# Designing an antibody Fv against a DUF1871 domain-containing protein

The target is a DUF1871 domain-containing protein from Bacillota: MIKMDVRKIINQWDPYSLFPYAPENEYETEIKKIESFVSRNNVKTDLSEFIESIFDFEDISEDKKTLDDIVEKILLV

The starting Fv, with heavy (HC) and light (LC) chains each numbered sequentially: VH: EVQLVESGGGLVQPGGSLRLSCAASGFTSTRRFIHWVRQAPGKGLEWVASIILKDGRSYYADSVKGRFTISADTSKNTAYLQMNSLRAEDTAVYYCARLRGGRFAYWGQGTLVTVSS VL: DIQMTQSPSSLSASVGDRVTITCRASQRVIDDRGLAWYQQKPGKAPKLLIYSASTLQSGVPSRFSGSRSGTDFTLTISSLQPEDFATYYCQQLDLSSGITFGQGTKVEIK

Modelled complex:
Amino acid sequence: MIKMDVRKIINQWDPYSLFPYAPENEYETEIKKIESFVSRNNVKTDLSEFIESIFDFEDISEDKKTLDDIVEKILLV
Amino acid sequence: EVQLVESGGGLVQPGGSLRLSCAASGFTSTRRFIHWVRQAPGKGLEWVASIILKDGRSYYADSVKGRFTISADTSKNTAYLQMNSLRAEDTAVYYCARLRGGRFAYWGQGTLVTVSS
Amino acid sequence: DIQMTQSPSSLSASVGDRVTITCRASQRVIDDRGLAWYQQKPGKAPKLLIYSASTLQSGVPSRFSGSRSGTDFTLTISSLQPEDFATYYCQQLDLSSGITFGQGTKVEIK
């Protein structure tokens, strides 16, 4: 049912902690890139690497558990 | 190494102005917020203002709207807090901090602002 | 308008004691990601201990732990050490009200 609204998942995740201050379309560029990627490739590890490449994760290892959860939500398995 | 260093605190009379700086080093992201959080003597922490370094969008607590202006110089990786129409209740240690993933892992050392006659 | 109510406001304890501090949010949908605990010693900036309600920050001793039940979230120190005497603050980030801190809990030596 809910594969998903990638927008809902990314906005709830809010990796840069921009809300409620930023407008709700702040992540639109990243959302569109993820939607395009998943339409072509839904391999879990590939999506994880792609998300890491489009967000600025200076301390990516600190967010690895969270990223795994986000990838699983996007893919619906 | 990521560091945040505040400067510009001091003694100022009510109605006066003061400008604080937050110099960030070791950062690569331009999208992230720099936040100002203050702590009045013997009191808790209060969020004051935030800025996205890349594009300068800024946000304020109701207690400071219209009096404080946050800005940034991305070439220097520095955020500024211009404080005008200062009041005694603005007396506090002012910290800059970086919020990421819902948490403040990086804080500066703080700079004291005293508003007194 | 979210209020964060910390309890107790202060406590006295001995080295080796188990200490529990609770923070209650006044309401709303609970998102663990915005829940954090900080330690602050006099004259120092706050130090992050726990984030996402229960995740231990790198370099923080394992005697610190966090948990959440509904609108209540809890910091526990399993065996208090001399360096743990400090003031502790909870924090919430809410999508509608933004960043809110609890009023603090001072932990003193008995």
């Amino acid at each position: 049912m809910i594969k998903m609204d990638v927008r809902k998942i990314i906005n709830q995740w809010d990796p840069y902690s921009l809300f409620p201050y930023a407008p709700e379309n702040e992540y639109e560029t990243e959302i569109k890139k993820i939607e395009s990627f998943v339409s072509r490739n839904n391999v879990k590890t590939d999506l994880s690497e792609f998300i890491e490449s489009i967000f600025d994760f200076e301390d990516i290892s600190e967010d690895k558990k969270t990223l795994d959860d986000i990838v699983e939500k996007i893919l619906l398995v | 190494e990521v560091q945040l260093v505040e400067s510009g605190g001091g003694l100022v009379q009510p109605g006066g102005s003061l400008r604080l700086s937050c110099a960030a080093s070791g950062f690569t992201s331009t999208r992230r917020f720099i936040h100002w959080v203050r702590q009045a003597p013997g009191k808790g922490l209060e969020w004051v203002a935030s800025i996205i370094l890349k594009d300068g969008r800024s946000y304020y607590a109701d207690s400071v709207k219209g009096r404080f202006t946050i800005s940034a110089d991305t070439s220097k990786n520095t955020a500024y807090l211009q404080m005008n129409s200062l009041r005694a209740e603005d007396t506090a240690v002012y910290y800059c901090a970086r919020l990421r993933g819902g948490r403040f892992a990086y804080w500066g050392q703080g700079t004291l602002v005293t508003v007194s006659s | 308008d979210i209020q964060m109510t910390q309890s107790p406001s202060s406590l006295s304890a001995s080295v080796g004691d188990r200490v529990t501090i609770t923070c209650r949010a006044s309401q709303r949908v609970i998102d663990d990601r915005g829940l954090a605990w900080y330690q602050q010693k006099p004259g120092k900036a706050p130090k992050l201990l726990i984030y996402s309600a229960s995740t231990l920050q790198s370099g923080v001793p394992s005697r610190f732990s966090g948990s959440r039940s509904g609108t209540d979230f809890t910091l526990t120190i399993s065996s208090l050490q001399p360096e743990d005497f400090a003031t502790y603050y909870c924090q919430q980030l809410d999508l509608s009200s933004g960043i809110t801190f609890g009023q603090g809990t001072k932990v003193e030596i008995k």

All structures and binding effects here are inferred by computation, not observed in experiments.

## The light-chain loops and CDR-H1

Round 1 combines HC F33H with LC R33Y and L93Y, and is predicted to diminish binding. In the starting design, HC F33 rests against target L18 and Y21, LC R33 hydrogen-bonds to the backbone of target W13 and D14, and LC L93 grazes target F19. The variant cannot be placed reliably, but a polar histidine may suit the hydrophobic patch poorly.

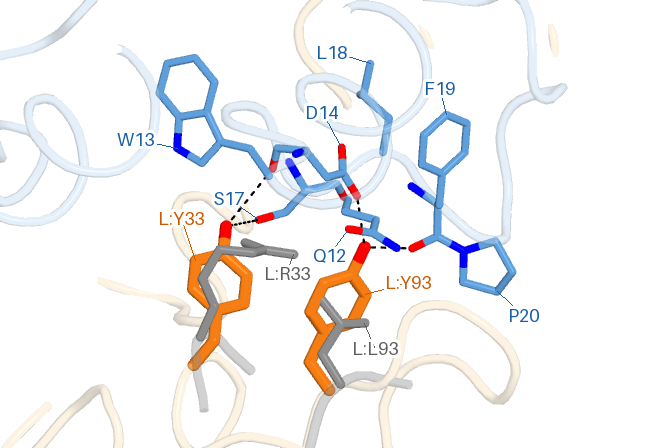
LC R33Y and L93Y near target W13, D14 and F19, with old side chains gray, new ones orange and target residues blue. These views use one predicted model apiece and draw its polar contacts as dashes; only those that persist from model to model count as bonds in the text.

Round 2 tries HC T28S and S29K with LC R33H, and is computed to be about neutral. Originally, HC T28 lies at the edge of target D56 and E58, while HC S29 hydrogen-bonds to both. The new pose is uncertain, leaving unexplained why two hydrogen-bonding residues can be replaced without net cost. The starting Fv remains the working design.

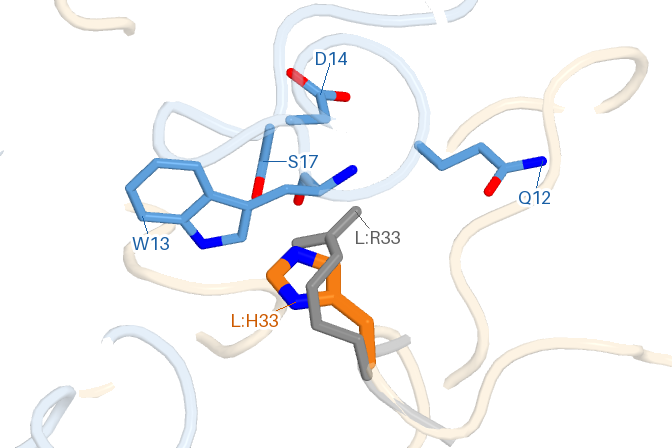
LC R33H, overlaid on the earlier pose, near target W13 and D14.

## Around target L18 and Y21

Round 3 brings in HC F33L and G102R with LC S97N and I99V. The set is predicted to boost binding greatly and becomes the working design. HC L33 keeps the packing against target L18 and Y21. In CDR-H3, the backbone of HC G102 bonded to target S17; the arginine instead forms a salt bridge with target D14 and a hydrogen bond to the F19 backbone. LC V99 gains a backbone hydrogen bond to target Y21, while LC N97 stays marginal.

Elsewhere, LC L95 gains packing against target Q12 and D14, although HC S29, Y59 and L99 give up contacts. The new charge pair is a plausible contributor, but no edit can be credited alone.

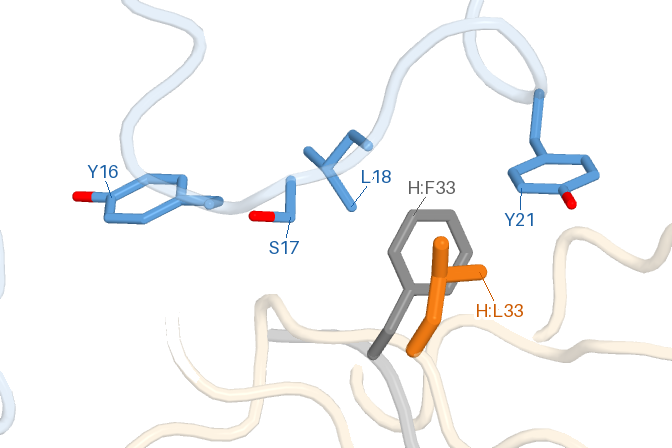
HC F33L beside target L18 and Y21.

In round 4, HC I52V and Y59M with LC Y51M and S96G are computed to be strongly unfavorable. In CDR-H2 of the working design, HC I52 lies against target L18, and HC Y59 against target Y21 and A22; both light-chain sites are peripheral. No dependable pose emerges, though a shorter side chain and a missing ring might cover this patch less well.

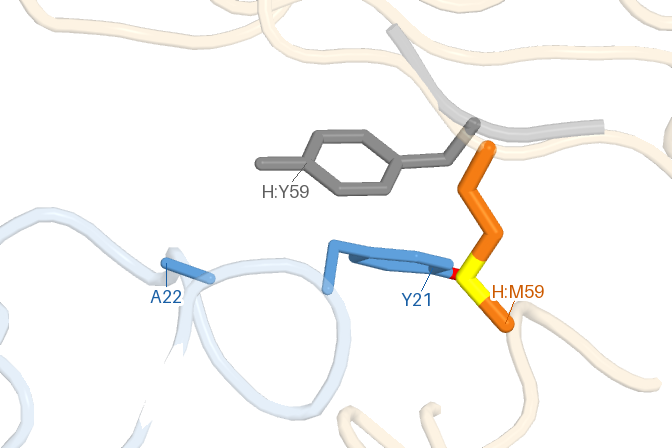
HC Y59M, overlaid on the earlier pose, beside target Y21 and A22.

## The acidic patches and their neighbors

Round 5 makes HC R31A and R102G with LC Y51D and D94E, and is predicted to diminish binding sharply. HC R31 had paired with target E26 and E30, and HC R102 with target D14. The new geometry is unresolved, but removing both positive charges while adding an acid near target E62 probably mismatches this acidic surface.

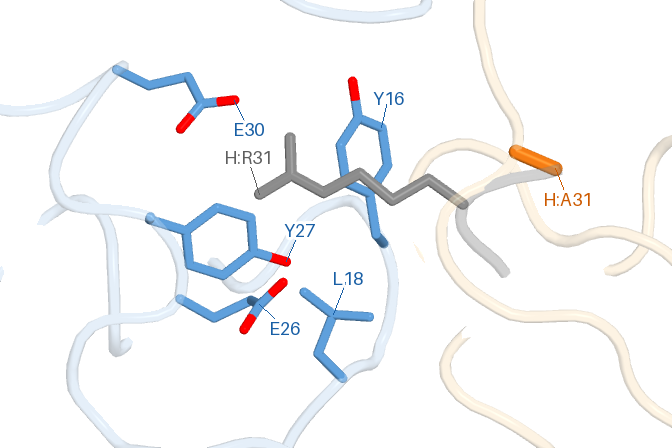
HC R31A near target Y16, E26 and E30.

Round 6, with HC S29G, L33Y, R57M and R100Y, is computed to be highly unfavorable. HC R57 had formed a salt bridge with target E26, and HC R100 with target D59 and E62. Neutral replacements cannot keep these pairs, and tyrosine may crowd the site of HC L33, though there is no trustworthy pose to confirm it.

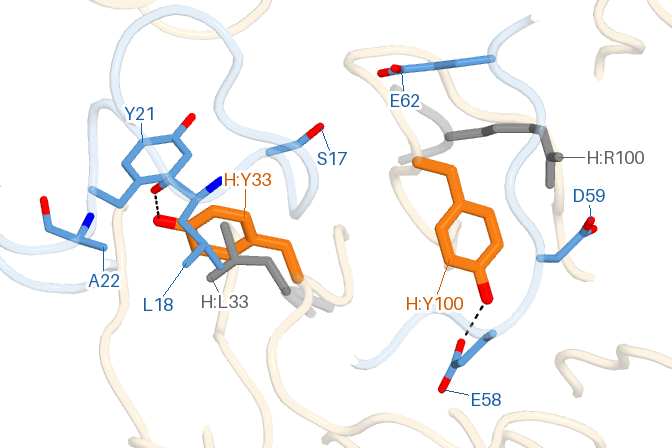
HC R100Y and L33Y with target D59, E62, L18 and Y21.

Round 7 joins HC T28S, R31L and Y59N to LC L95R, a set predicted to diminish binding greatly. Leucine at HC 31 holds no stable contact, abandoning target Y16, E26 and E30. LC R95 keeps target F19 but trades packing on Q12 and D14 for a bond to the N11 backbone. HC N59 still meets target Y21, and HC S28 stays peripheral. The pose shifts, and the new contacts apparently fail to repay the losses.

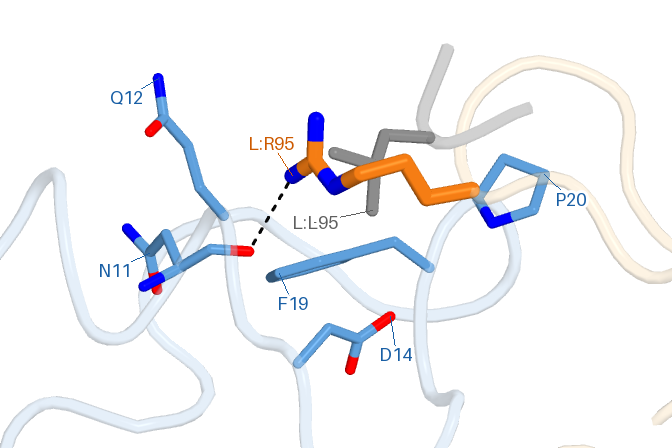
LC L95R among target N11, Q12, D14 and F19.

For round 8, HC S29E and R57K with LC Y51F and L93K are computed to be very unfavorable. The variant's placement is unclear, so only the old contacts offer clues. Glutamate at HC 29 would approach target D56 and E58, inviting repulsion, while lysine at LC 93 would bring a charge beside the rings of target F19, P20 and Y21.

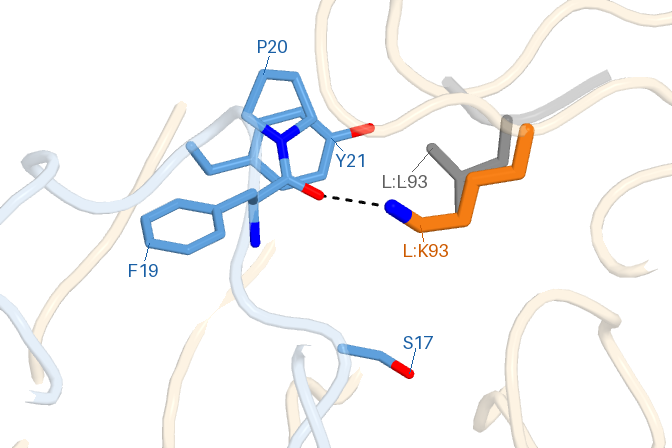
LC L93K near target F19, P20 and Y21.

## CDR-H3 and the hydrophobic patch

Round 9 introduces HC R98K and R100K with LC S96Y. It is predicted to boost binding, and all three edits enter the working design. The lysines preserve the arginines' salt bridges, HC K98 with target E58 and HC K100 with target D59 and E62. HC K100 also packs against D59, while LC Y96, like the serine, only brushes target P20. Lysine may fit these acids more comfortably, but such similar contacts explain little of the gain.

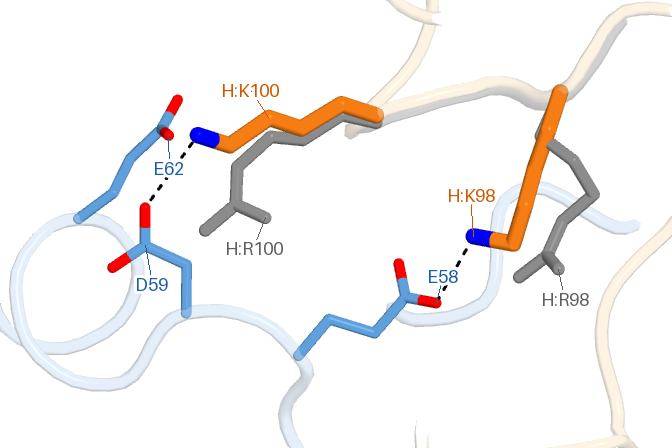
HC R100K and R98K facing target E58, D59 and E62.

Round 10 applies HC L33F and K100R with LC Q57A and Y96S, and is computed to be unfavorable. Contacts at the edited sites are unchanged, with LC 57 making no steady one. However, HC R31 and R102 lose their hydrogen bonds to the backbone of target E26 and F19, respectively. Despite some new packing, the Fv may sit less well.

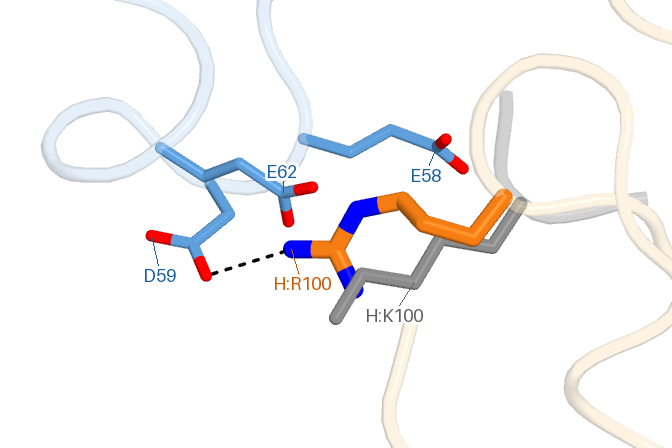
HC K100R beside target D59 and E62.

Round 11 pairs HC L33H and K100R with LC Y96S, and is predicted to diminish binding severely. No reliable pose is found. The variant differs from the previous one only in having histidine rather than phenylalanine at HC 33 and keeping LC Q57. This suggests that target L18 and Y21 prefer a nonpolar partner, consistent with round 1.

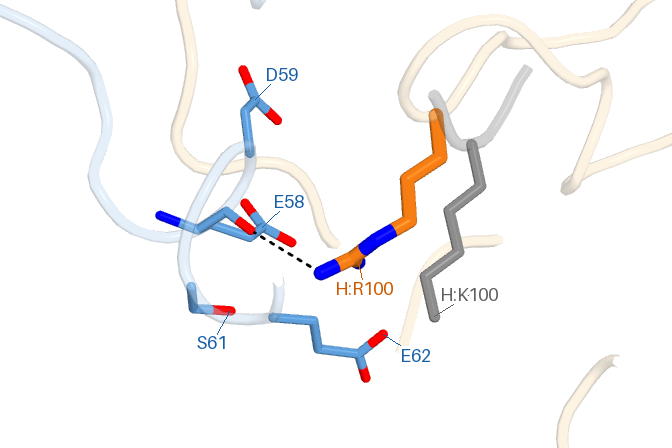
HC K100R with target E58, D59, S61 and E62.

## The target backbone from Q12 to F19

In round 12, HC S29N, Y59N and R102S with LC R33I are computed to be unfavorable. HC N29 engages target D56 more fully, and HC N59 still rests on target Y21. But HC S102 loses the arginine's links to target D14 and F19, and LC I33 loses the bonds to the backbone of target Q12 and W13. These losses probably outweigh the gain.

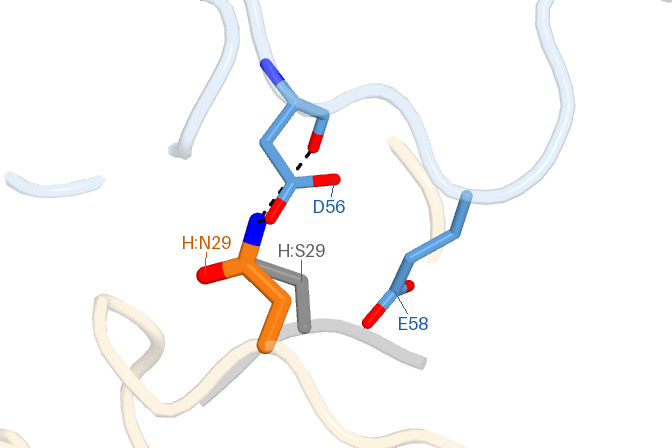
HC S29N near target D56 and E58.

Round 13 tests HC I52L, K98R and K100R with LC R33Y, which together are predicted to diminish binding greatly. The arginines keep the lysines' salt bridges, but HC L52 only skims target L18, and LC Y33 drops the bonds to target Q12 and W13. The unedited HC R102 also loses its links to target D14 and F19, so the damage may spread beyond the edited sites.

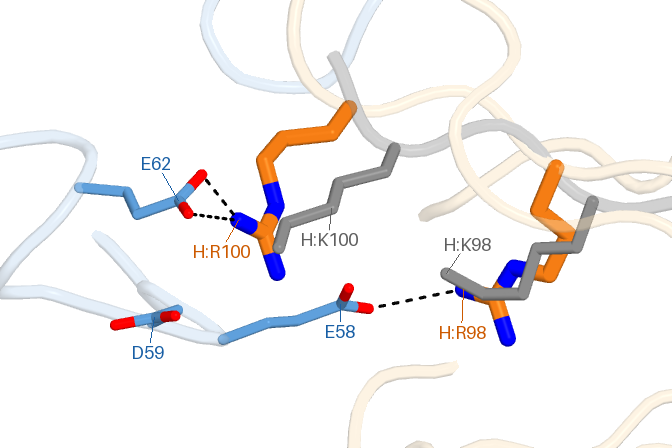
HC K100R and K98R opposite target E58, D59 and E62.

Round 14 combines HC G101K with LC R33Y, D94Q and N97S, and is computed to be strongly unfavorable. HC K101 retains its backbone bond to target S17, adding a salt bridge to target E62 and a hydrogen bond to T66. LC Y33 again loses the arginine's hydrogen bonds, while LC Q94 and S97 remain marginal. That loss may matter, but given the neutral round 2, the contacts do not fully explain the drop.

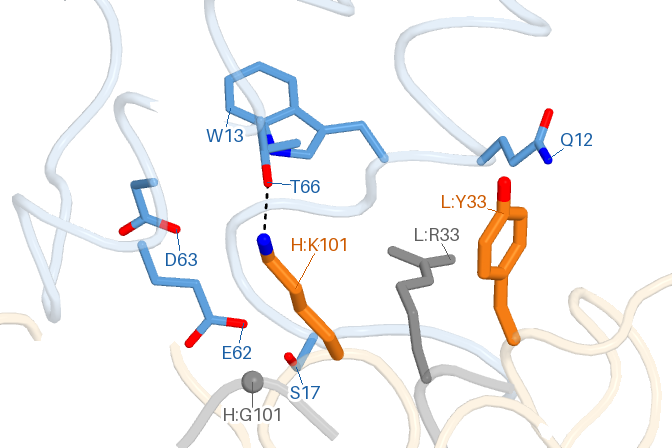
HC G101K and LC R33Y with target Q12, W13, S17, E62 and T66.

## Around target Y16 and F19

Round 15 makes HC R32Y and I52L with LC Y51K, and is predicted to diminish binding. HC R32 had packed against target Y16 and paired with target D56 and E58. The tyrosine merely grazes target L18, and HC L52 loosens its hold there. A new salt bridge from LC K51 to target E62 seems insufficient compensation.

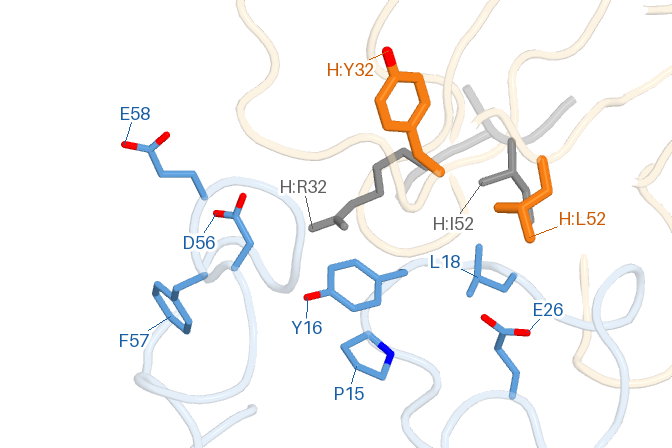
HC R32Y and I52L near target Y16, L18, D56 and E58.

In round 16, HC R32K with LC L95S, N97A and G98R is computed to be highly unfavorable. HC K32 keeps target Y16 but loses the salt bridges to D56 and E58, suggesting that arginine's reach and shape matter beyond its charge. LC S95 gives up leucine's packing on target Q12, D14 and F19. The other two sites scarcely meet the target.

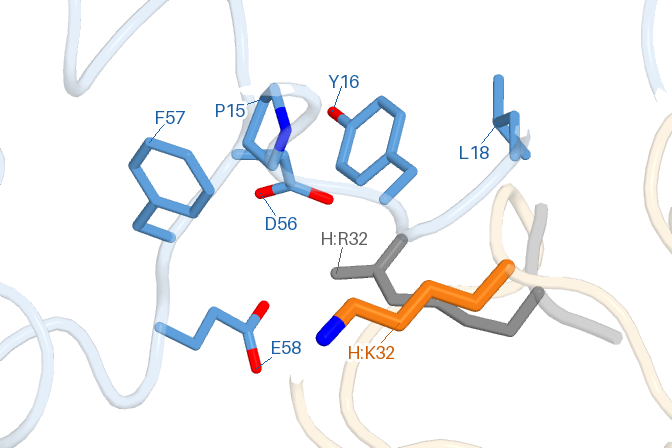
HC R32K beside target Y16, D56 and E58.

Round 17 tries HC L99F and K100R with LC L93Y, and is predicted to diminish binding sharply. HC F99 gains packing on target S17, and the formerly marginal LC 93 now packs and hydrogen-bonds at target S17 and F19. Yet HC R100 lacks the salt bridges to target D59 and E62, and HC R102 loses its bond to target F19. Since arginine at HC 100 makes those bridges in other variants, the added rings may be displacing CDR-H3.

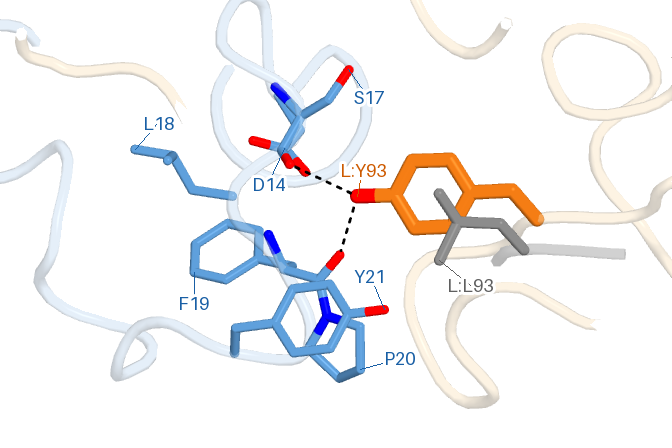
LC L93Y next to target S17 and F19.

## What this target wants from a binder

The best design is the working design from round 9, carrying HC F33L, R98K, R100K and G102R with LC S96Y, S97N and I99V. It is predicted to bind far better than the start, with moderate confidence in the modelled interface.

Its sequence is: VH: EVQLVESGGGLVQPGGSLRLSCAASGFTSTRRLIHWVRQAPGKGLEWVASIILKDGRSYYADSVKGRFTISADTSKNTAYLQMNSLRAEDTAVYYCAKLKGRRFAYWGQGTLVTVSS VL: DIQMTQSPSSLSASVGDRVTITCRASQRVIDDRGLAWYQQKPGKAPKLLIYSASTLQSGVPSRFSGSRSGTDFTLTISSLQPEDFATYYCQQLDLYNGVTFGQGTKVEIK

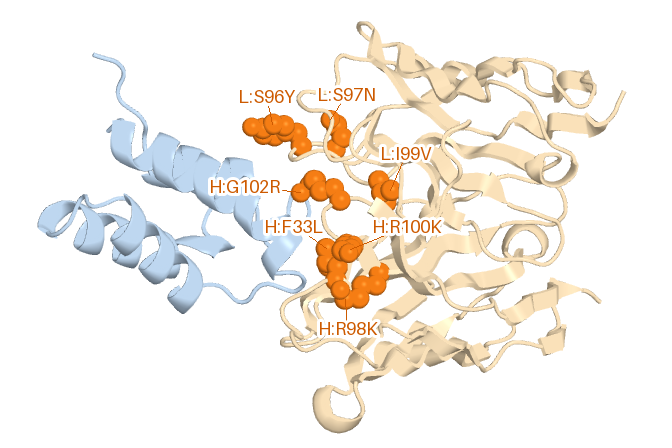
The final complex, with the target pale blue, the binder pale orange and side chains that differ from the start as orange spheres.

The predictions favor positive side chains facing the target's acids: HC R31 and R57 at target E26, with HC R31 also reaching E30; HC R32 at target D56 and E58; HC R102 at target D14; and HC K98, K100 and R103 along target E58, D59 and E62. Lysine serves at HC 98 and 100, whereas HC 32 appears to need arginine.

They also favor moderately sized hydrophobic residues against the target's central loop: HC L33 and I52 on target L18, and LC L95 on target F19. HC L33, W47 and Y59 cover target Y21. LC R33 supplies hydrogen bonds to the target backbone, although one combination tolerates histidine there.

The predictions argue against removing the paired positive charges, placing acids near the target's own, putting histidine or tyrosine at HC 33, and replacing LC L93 with tyrosine or lysine. Because every round combines edits, these preferences remain inferences, and added contacts alone do not ensure better predicted binding.